Target, a YCII-related domain-containing protein from Nitrososphaerota: MPEYLVLSILVVDREKSAPYREAHLAYLTQLKKEGRLQMAGRFSDGTGGMYILTVNSLEEAEQMAKNDPYHANHLRRFTITGWERRL

Starting antibody Fv, with heavy and light chains each numbered sequentially: VH: QVQLPESGPRLVKPSETLSLTCSVSGESKFKSFDEWTWIRQHPGKGLEWIGNILQKKNANYSPSLKTRLTISIDTSKNQFYLRLNSATAADTAVYYCARESSIYSRNGIVDYRLDVWGQGTTVTVSS VL: DIVMTQSPLSLPVTPGEPASISCRSSQSVSFAPNINEVDWYLQKPGQSPQLLIYLASNRLSGVPDRFSGSGSGTYFTLKISRVEAEDVGVYYCMQDLQLPITFGQGTKVEIK

The two are predicted to dock like this:
């Protein structure tokens, strides 16, 4: 099944994103329970994070990424890149 | 083709609510990841972003208008709406609706752009 | 808010000559390396705005190659290598890095 890397970069002061953190984590947890999320992490400098989706298409990956509370509320901006697991 | 006709009263009295509807028609329907946008242009002036809404009813508003502004969406009617309370003459403008949709690469998404605009509707606020 | 400042605001041109419009942002509009959140629009007389250039330098399909965009960080340029009569109108730069989305004041291009 295809995998897609979502790069997610903070575009507001961190204080403005803080109220959405719980909803964001709940969303990713739900995706993981559904088998759609392989891994997720944040950058150590606090500028953002990334996660890897396992979904059937780029359109499905886009839908999942847009539904992230951070992205839906324009606290982070994202890109999506299809990639092939090697290890 | 995708069309975004704006509709609503063209004359609004001061202190009343300015209300507009954008109807989405054509081959492109509401998608969960498109964002629907209101932009206005005052007479002889430039473009001003008013706000947007995502299909799941997340709305974002221009700070200068947000105390008076509501944007809403009805996906069953393929419409989204603008309400601007307490209208003044300064709200006289051409109002556009627009779609923000994805820029695709061969293997991903690199950004979004305002790719489709309505024809615009002029709203005059005067007594 | 990120302020976008265009120069010049009025640009009379002779057909066949080049034109250049600059746009400066009050802070960086770079999202990631080589990704600059600046778009350029043309509003022809009596029409809605239409997208010409996205992400600072990419022409939308169907836009003539006489249009080119460049820049990074806080300074961006739109160039028309040879202006044609159909190119008249008001040109806007726009940033979409942060909400609110903001536009430059516009540059009116006219044939003199």
């Amino acid at each position: 099944m295809p995998e897609y890397l979502v790069l997610s970069i903070l575009v507001v002061d961190r204080e403005k994103s803080a109220p959405y953190r719980e909803a964001h984590l709940a969303y990713l947890t739900q995706l993981k329970k559904e088998g759609r999320l392989q891994m997720a992490g944040r950058f150590s400098d606090g500028t953002g994070g990334m996660y890897i989706l396992t979904v059937n298409s780029l359109e499905e990956a886009e839908q999942m990424a847009k539904n992230d509370p951070y992205h839906a509320n324009h606290l982070r901006r994202f890109t999506i890149t299809g990639w092939e697991r090697r290890l | 083709q995708v069309q975004l006709p704006e509709s609503g009263p063209r004359l609004v009295k001061p202190s009343e609510t300015l209300s507009l509807t954008c109807s989405v028609s054509g081959e492109s329907k509401f998608k969960s990841f498109d964002e629907w946008t209101w932009i206005r242009q005052h007479p002889g002036k430039g473009l001003e972003w008013i706000g947007n809404i995502l299909q799941k009813k997340n709305a974002n508003y221009s700070p200068s208008l947000k105390t008076r502004l509501t944007i809403s969406i009805d996906t069953s009617k393929n419409q989204f709406y603008l309400r601007l309370n307490s209208a003044t003459a300064a709200d006289t403008a051409v109002y556009y609706c627009a779609r923000e949709s994805s820029i695709y690469s061969r293997n991903g998404i690199v950004d979004y752009r305002l790719d489709v605009w309505g024809q615009g509707t002029t709203v005059t606020v005067s007594s | 808010d990120i302020v976008m400042t265009q120069s010049p605001l009025s640009l009379p041109v002779t057909p066949g000559e080049p034109a250049s419009i600059s746009c400066r942002s009050s802070q960086s509009v770079s999202f990631a390396p080589n990704i600059n959140e600046v778009d350029w629009y043309l509003q022809k007389p009596g029409q809605s705005p239409q997208l010409l250039i996205y992400l600072a330098s990419n022409r939308l399909s169907g836009v003539p190659d006489r249009f080119s965009g460049s820049g990074s960080g806080t300074y961006f340029t739109l160039k028309i290598s040879r202006v044609e009569a159909e190119d008249v109108g008001v040109y806007y730069c726009m940033q979409d890095l942060q909400l609110p989305i903001t536009f430059g004041q516009g540059t009116k291009v006219e044939i003199k």

All structures and outcomes here are computational predictions about the interface, not measurements.

## Step 1

Problem: Heavy N60, in CDR-H2, grazes target A72, N73 and H74. What does N60->H do?

Solution: It outperforms the start in silico and becomes the parent sequence. Histidine grazes the same residues, so contacts do not explain the gain.

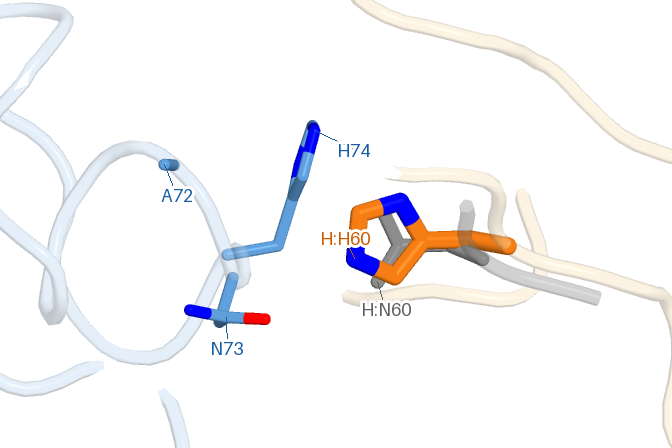
Heavy N60->H by target A72, N73 and H74, with the old side chain gray, the new orange and the target blue. Throughout, dashed lines are the polar contacts of just the one model drawn; the description keeps to bonds found in a majority of the models.

## Step 2

Problem: Heavy S32 brushes target Q63, and heavy D111 forms a salt bridge with target R77. How do S32->L and D111->L fare?

Solution: The pair greatly underperforms in silico and is dropped. No reliable pose emerges. Losing the charge facing R77 is a plausible cause, though neither change is isolated.

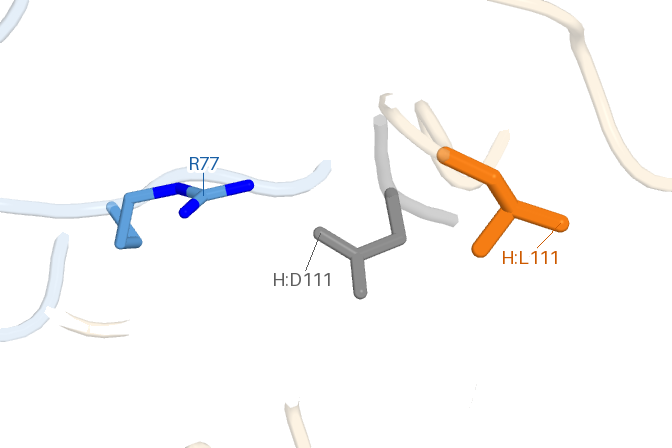
Heavy D111->L by target R77.

## Step 3

Problem: Heavy K56 has no consistent target contact. Does K56->T matter?

Solution: It underperforms in silico, so lysine stays. Threonine skims target N67, while heavy L54 loses target A72, suggesting a disturbed CDR-H2.

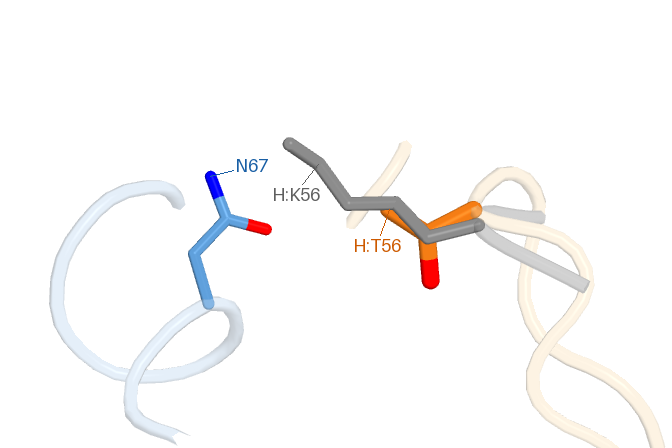
Heavy K56->T near target N67.

## Step 4

Problem: Heavy F33 rests against target E59, E62 and K66, and light F31 against target I9, R77, F78 and T79. What follows from heavy F33->W with light F31->Y?

Solution: Together they outperform the parent sequence in silico and are kept. Tryptophan adds target Q63 and a hydrogen bond to E62, while tyrosine trades F78 and T79 for V11. The added helix contacts may help, but credit cannot be divided.

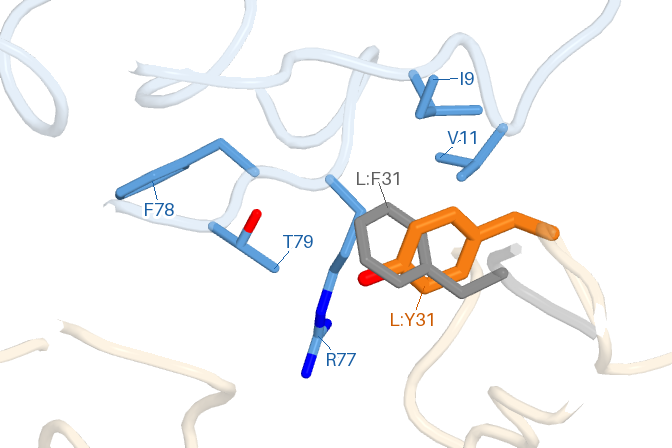
Light F31->Y among target I9, V11, R77, F78 and T79.

## Step 5

Problem: Heavy N58 grazes target A72 and N73, while heavy H60 now hydrogen-bonds to N73 and the A72 backbone. What about N58->V with H60->D?

Solution: This variant underperforms badly in silico and is discarded. It cannot be placed reliably, perhaps because valine and the shorter, charged aspartate disrupt this polar patch.

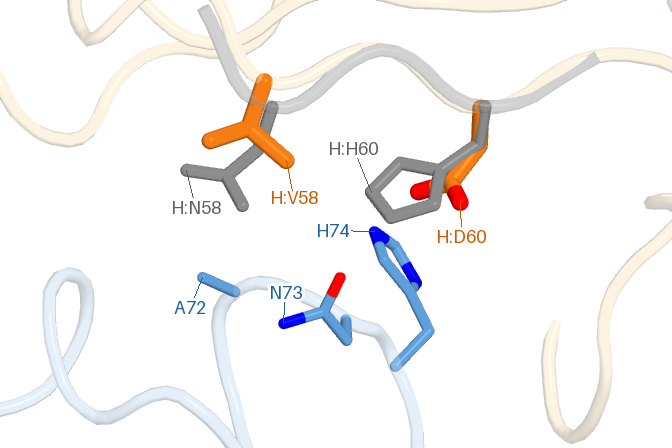
Heavy N58->V and H60->D, laid onto the earlier pose, by target A72, N73 and H74.

## Step 6

Problem: Light L97, in CDR-L3, sits against target loop residue V11. How does L97->F compare?

Solution: It underperforms in silico, and leucine remains. Phenylalanine still meets V11, leaving no clear explanation in the contacts.

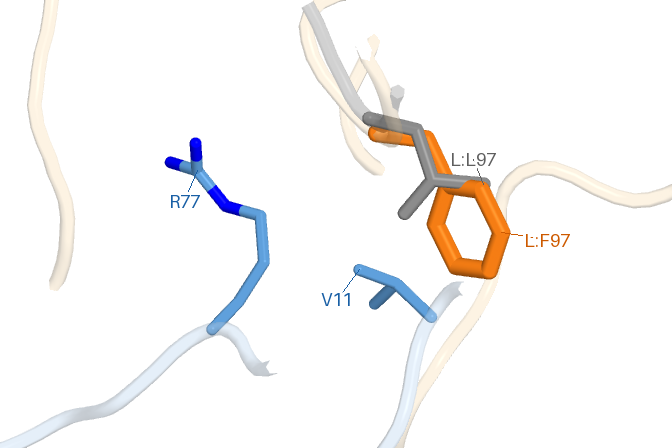
Light L97->F near target V11 and R77.

## Step 7

Problem: Heavy V110, in CDR-H3, lightly contacts target T79. What happens with the similarly sized but more polar V110->T?

Solution: The change underperforms in silico and is set aside. Threonine meets target F78, but heavy W33 and Y104 lose their hydrogen bonds to target E62, which may contribute here.

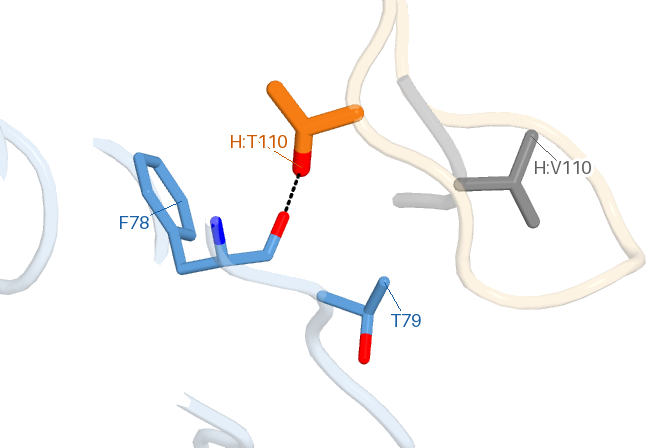
Heavy V110->T by target F78 and T79.

## Step 8

Problem: Heavy L54 contacts target A72, heavy V110 grazes target T79, and light Y31 meets target I9, V11 and R77. How do heavy L54->Q, heavy V110->T and light Y31->F combine?

Solution: They underperform in silico, leaving the parent sequence unchanged. Glutamine only brushes target K66 and A72, threonine still grazes T79, and phenylalanine loses V11. V110->T is a suspect, since it also loses alone.

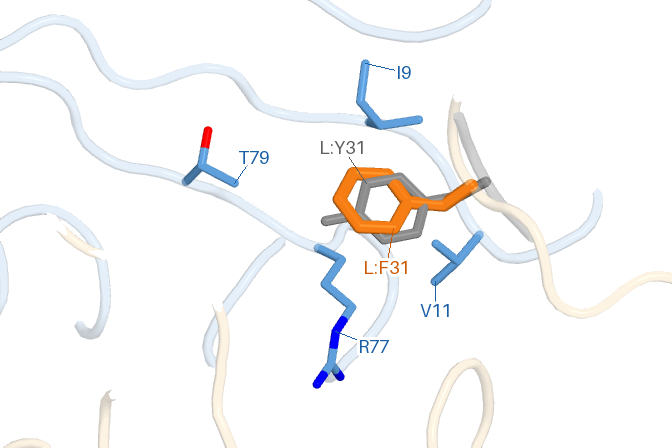
Light Y31->F among target I9, V11, R77 and T79.

## Step 9

Problem: Heavy W33 covers target E59, E62, Q63 and K66, heavy Y112 meets target K66 and F78, and light A32 lacks a stable contact. What do heavy W33->I, heavy Y112->F and light A32->L yield?

Solution: The combination outperforms in silico and carries forward. Isoleucine gives up target E59 and the E62 hydrogen bond, phenylalanine retains K66 and F78, and leucine reaches L7 and I9. Covering those hydrophobic strand residues may help, though no change is tested alone.

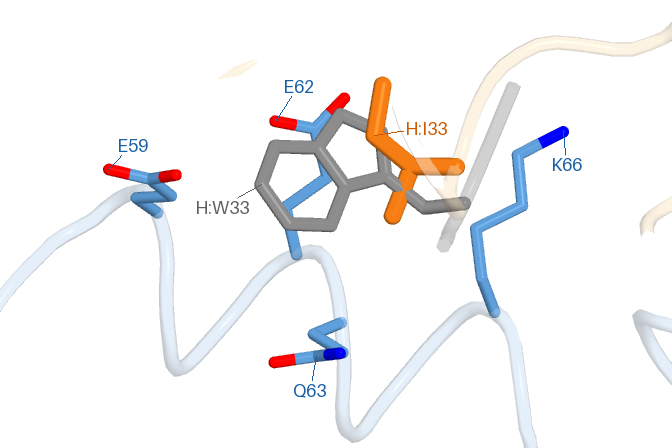
Heavy W33->I by target E59, E62, Q63 and K66.

## Step 10

Problem: Heavy H60 skims target A72, N73 and H74, heavy S102 hydrogen-bonds to target E62, and light L97 contacts target V11. What comes of heavy H60->Y, heavy S102->E and light L97->I?

Solution: They underperform sharply in silico, and none is kept. Tyrosine brushes only target N73, isoleucine retains V11, and glutamate lands near E62. Repulsion between these acids is a likely contributor.

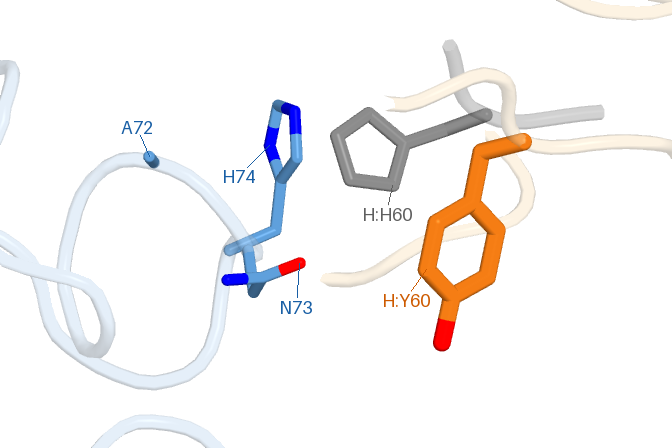
Heavy H60->Y near target A72, N73 and H74.

## Step 11

Problem: Heavy G108 grazes target L58, I80 and T81. Light Y31 meets target I9, V11 and R77, and light E37 pairs with that arginine. How do heavy G108->F, light Y31->F and light E37->D fare?

Solution: The set underperforms in silico and is dropped. Both phenylalanines contact target T79, and aspartate preserves the salt bridge. However, heavy N107 loses its backbone pairing with target G82, and heavy R113 approaches the like-charged target R77, suggesting an unfavorable CDR-H3 shift.

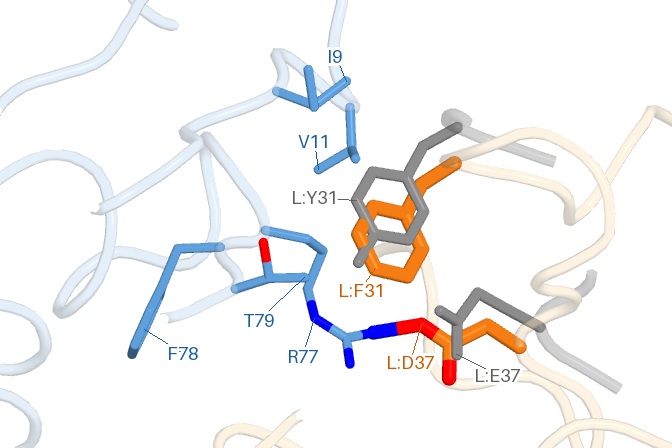
Light Y31->F and E37->D among target I9, V11, R77, F78 and T79.

## Step 12

Problem: Heavy L54 still contacts target A72, and light Y31 target I9, V11 and R77. What about heavy L54->Q with light Y31->F?

Solution: This pair outperforms in silico and joins the parent sequence. Glutamine lies against target K66 and A72 and hydrogen-bonds to the A72 backbone, while phenylalanine exchanges V11 for F78 and T79. Either may help. Step 8 differs in both V110->T and its parent sequence, so context appears to matter.

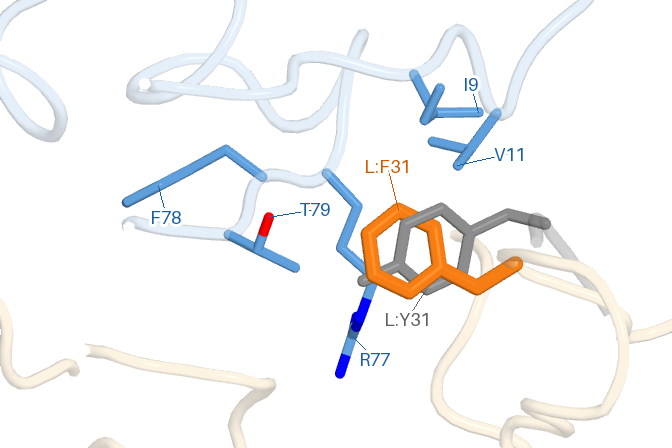
Light Y31->F among target I9, V11, R77, F78 and T79.

## Step 13

Problem: Heavy N107 hydrogen-bonds to the target G82 backbone, and light L32 covers target L7 and I9. What do heavy N107->K and light L32->F do?

Solution: In silico they underperform by a wide margin and are discarded. Phenylalanine keeps its partners, but lysine finds no lasting contact, and heavy I109 loses its backbone bond to target I80. CDR-H3 probably loosens from the strand.

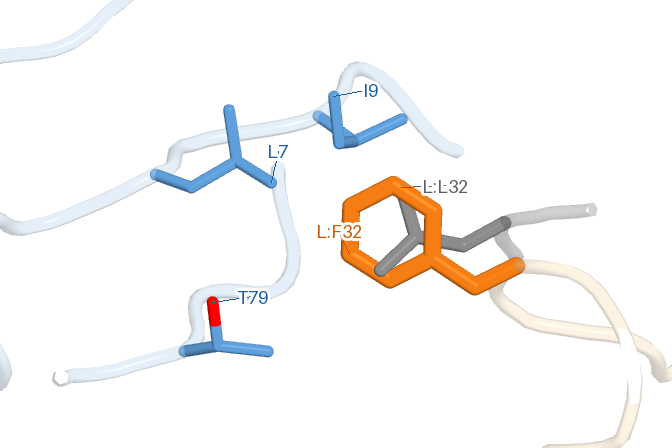
Light L32->F by target L7, I9 and T79.

## Step 14

Problem: Heavy E35 forms a salt bridge with target K66 and a hydrogen bond with target H74, while heavy N107 holds target G82. How do E35->K and N107->I compare?

Solution: They underperform severely in silico and are not kept. Lysine still bonds to target H74 but loses the salt bridge, and isoleucine trades G82 for a backbone hydrogen bond to T81. Both charge reversal and altered strand pairing may be costly.

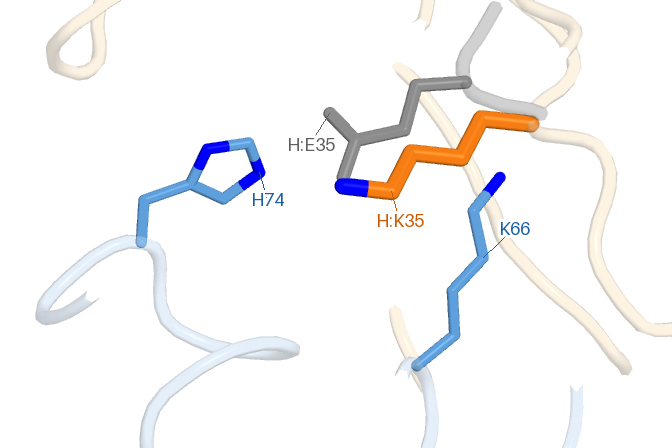
Heavy E35->K by target K66 and H74.

## Step 15

Problem: Heavy D111 pairs with target R77. What does D111->E, a longer acid, do?

Solution: It greatly underperforms in silico, so aspartate stays. The salt bridge survives, but heavy I33, Q54 and K56 lose target F78, K66 and N67, respectively, as other contacts form. The extra length may shift the interface.

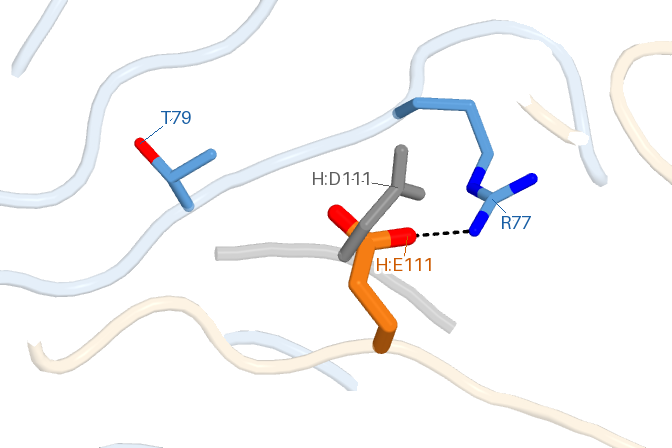
Heavy D111->E near target R77 and T79.

## What the predictions favor

The best design comes from step 12 and far outperforms the start in silico. It carries heavy F33->I, L54->Q, N60->H and Y112->F, plus light A32->L.

Final sequence: VH: QVQLPESGPRLVKPSETLSLTCSVSGESKFKSIDEWTWIRQHPGKGLEWIGNIQQKKNAHYSPSLKTRLTISIDTSKNQFYLRLNSATAADTAVYYCARESSIYSRNGIVDFRLDVWGQGTTVTVSS VL: DIVMTQSPLSLPVTPGEPASISCRSSQSVSFLPNINEVDWYLQKPGQSPQLLIYLASNRLSGVPDRFSGSGSGTYFTLKISRVEAEDVGVYYCMQDLQLPITFGQGTKVEIK

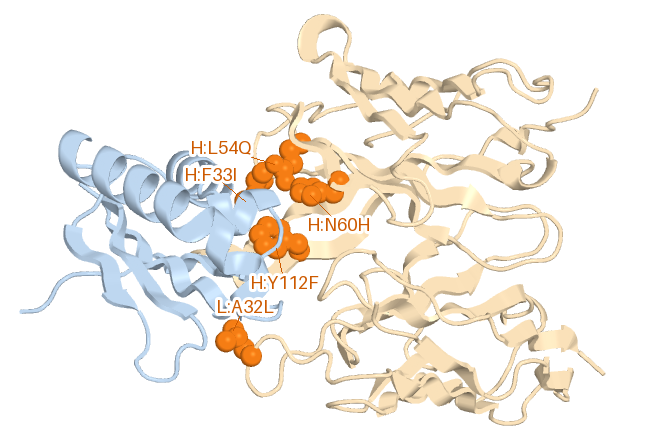
The final complex, with the target pale blue, the binder pale orange and side chains differing from the start as orange spheres.

The predictions favor acids facing the target's basic residues: heavy E35 at target K66, and heavy D111, light E37 and light D96 around target R77. They also favor CDR-H3 pairing with the target strand, through heavy N107 at target G82 and heavy I109 at target I80.

Hydrophobic side chains suit the nearby surface, with light F31, L32 and L97 covering target L7, I9 and V11, and heavy I33 and F112 meeting target F78. Heavy Q54 and Y104 supply hydrogen bonds to target A72 and E62, respectively, and histidine is preferred at heavy 60.

The modelled outcomes argue against lengthening heavy D111, threonine at heavy 56 or 110, and phenylalanine at light 97. Less directly, combined changes warn against removing the salt bridges, replacing heavy N107 or placing an acid beside target E62.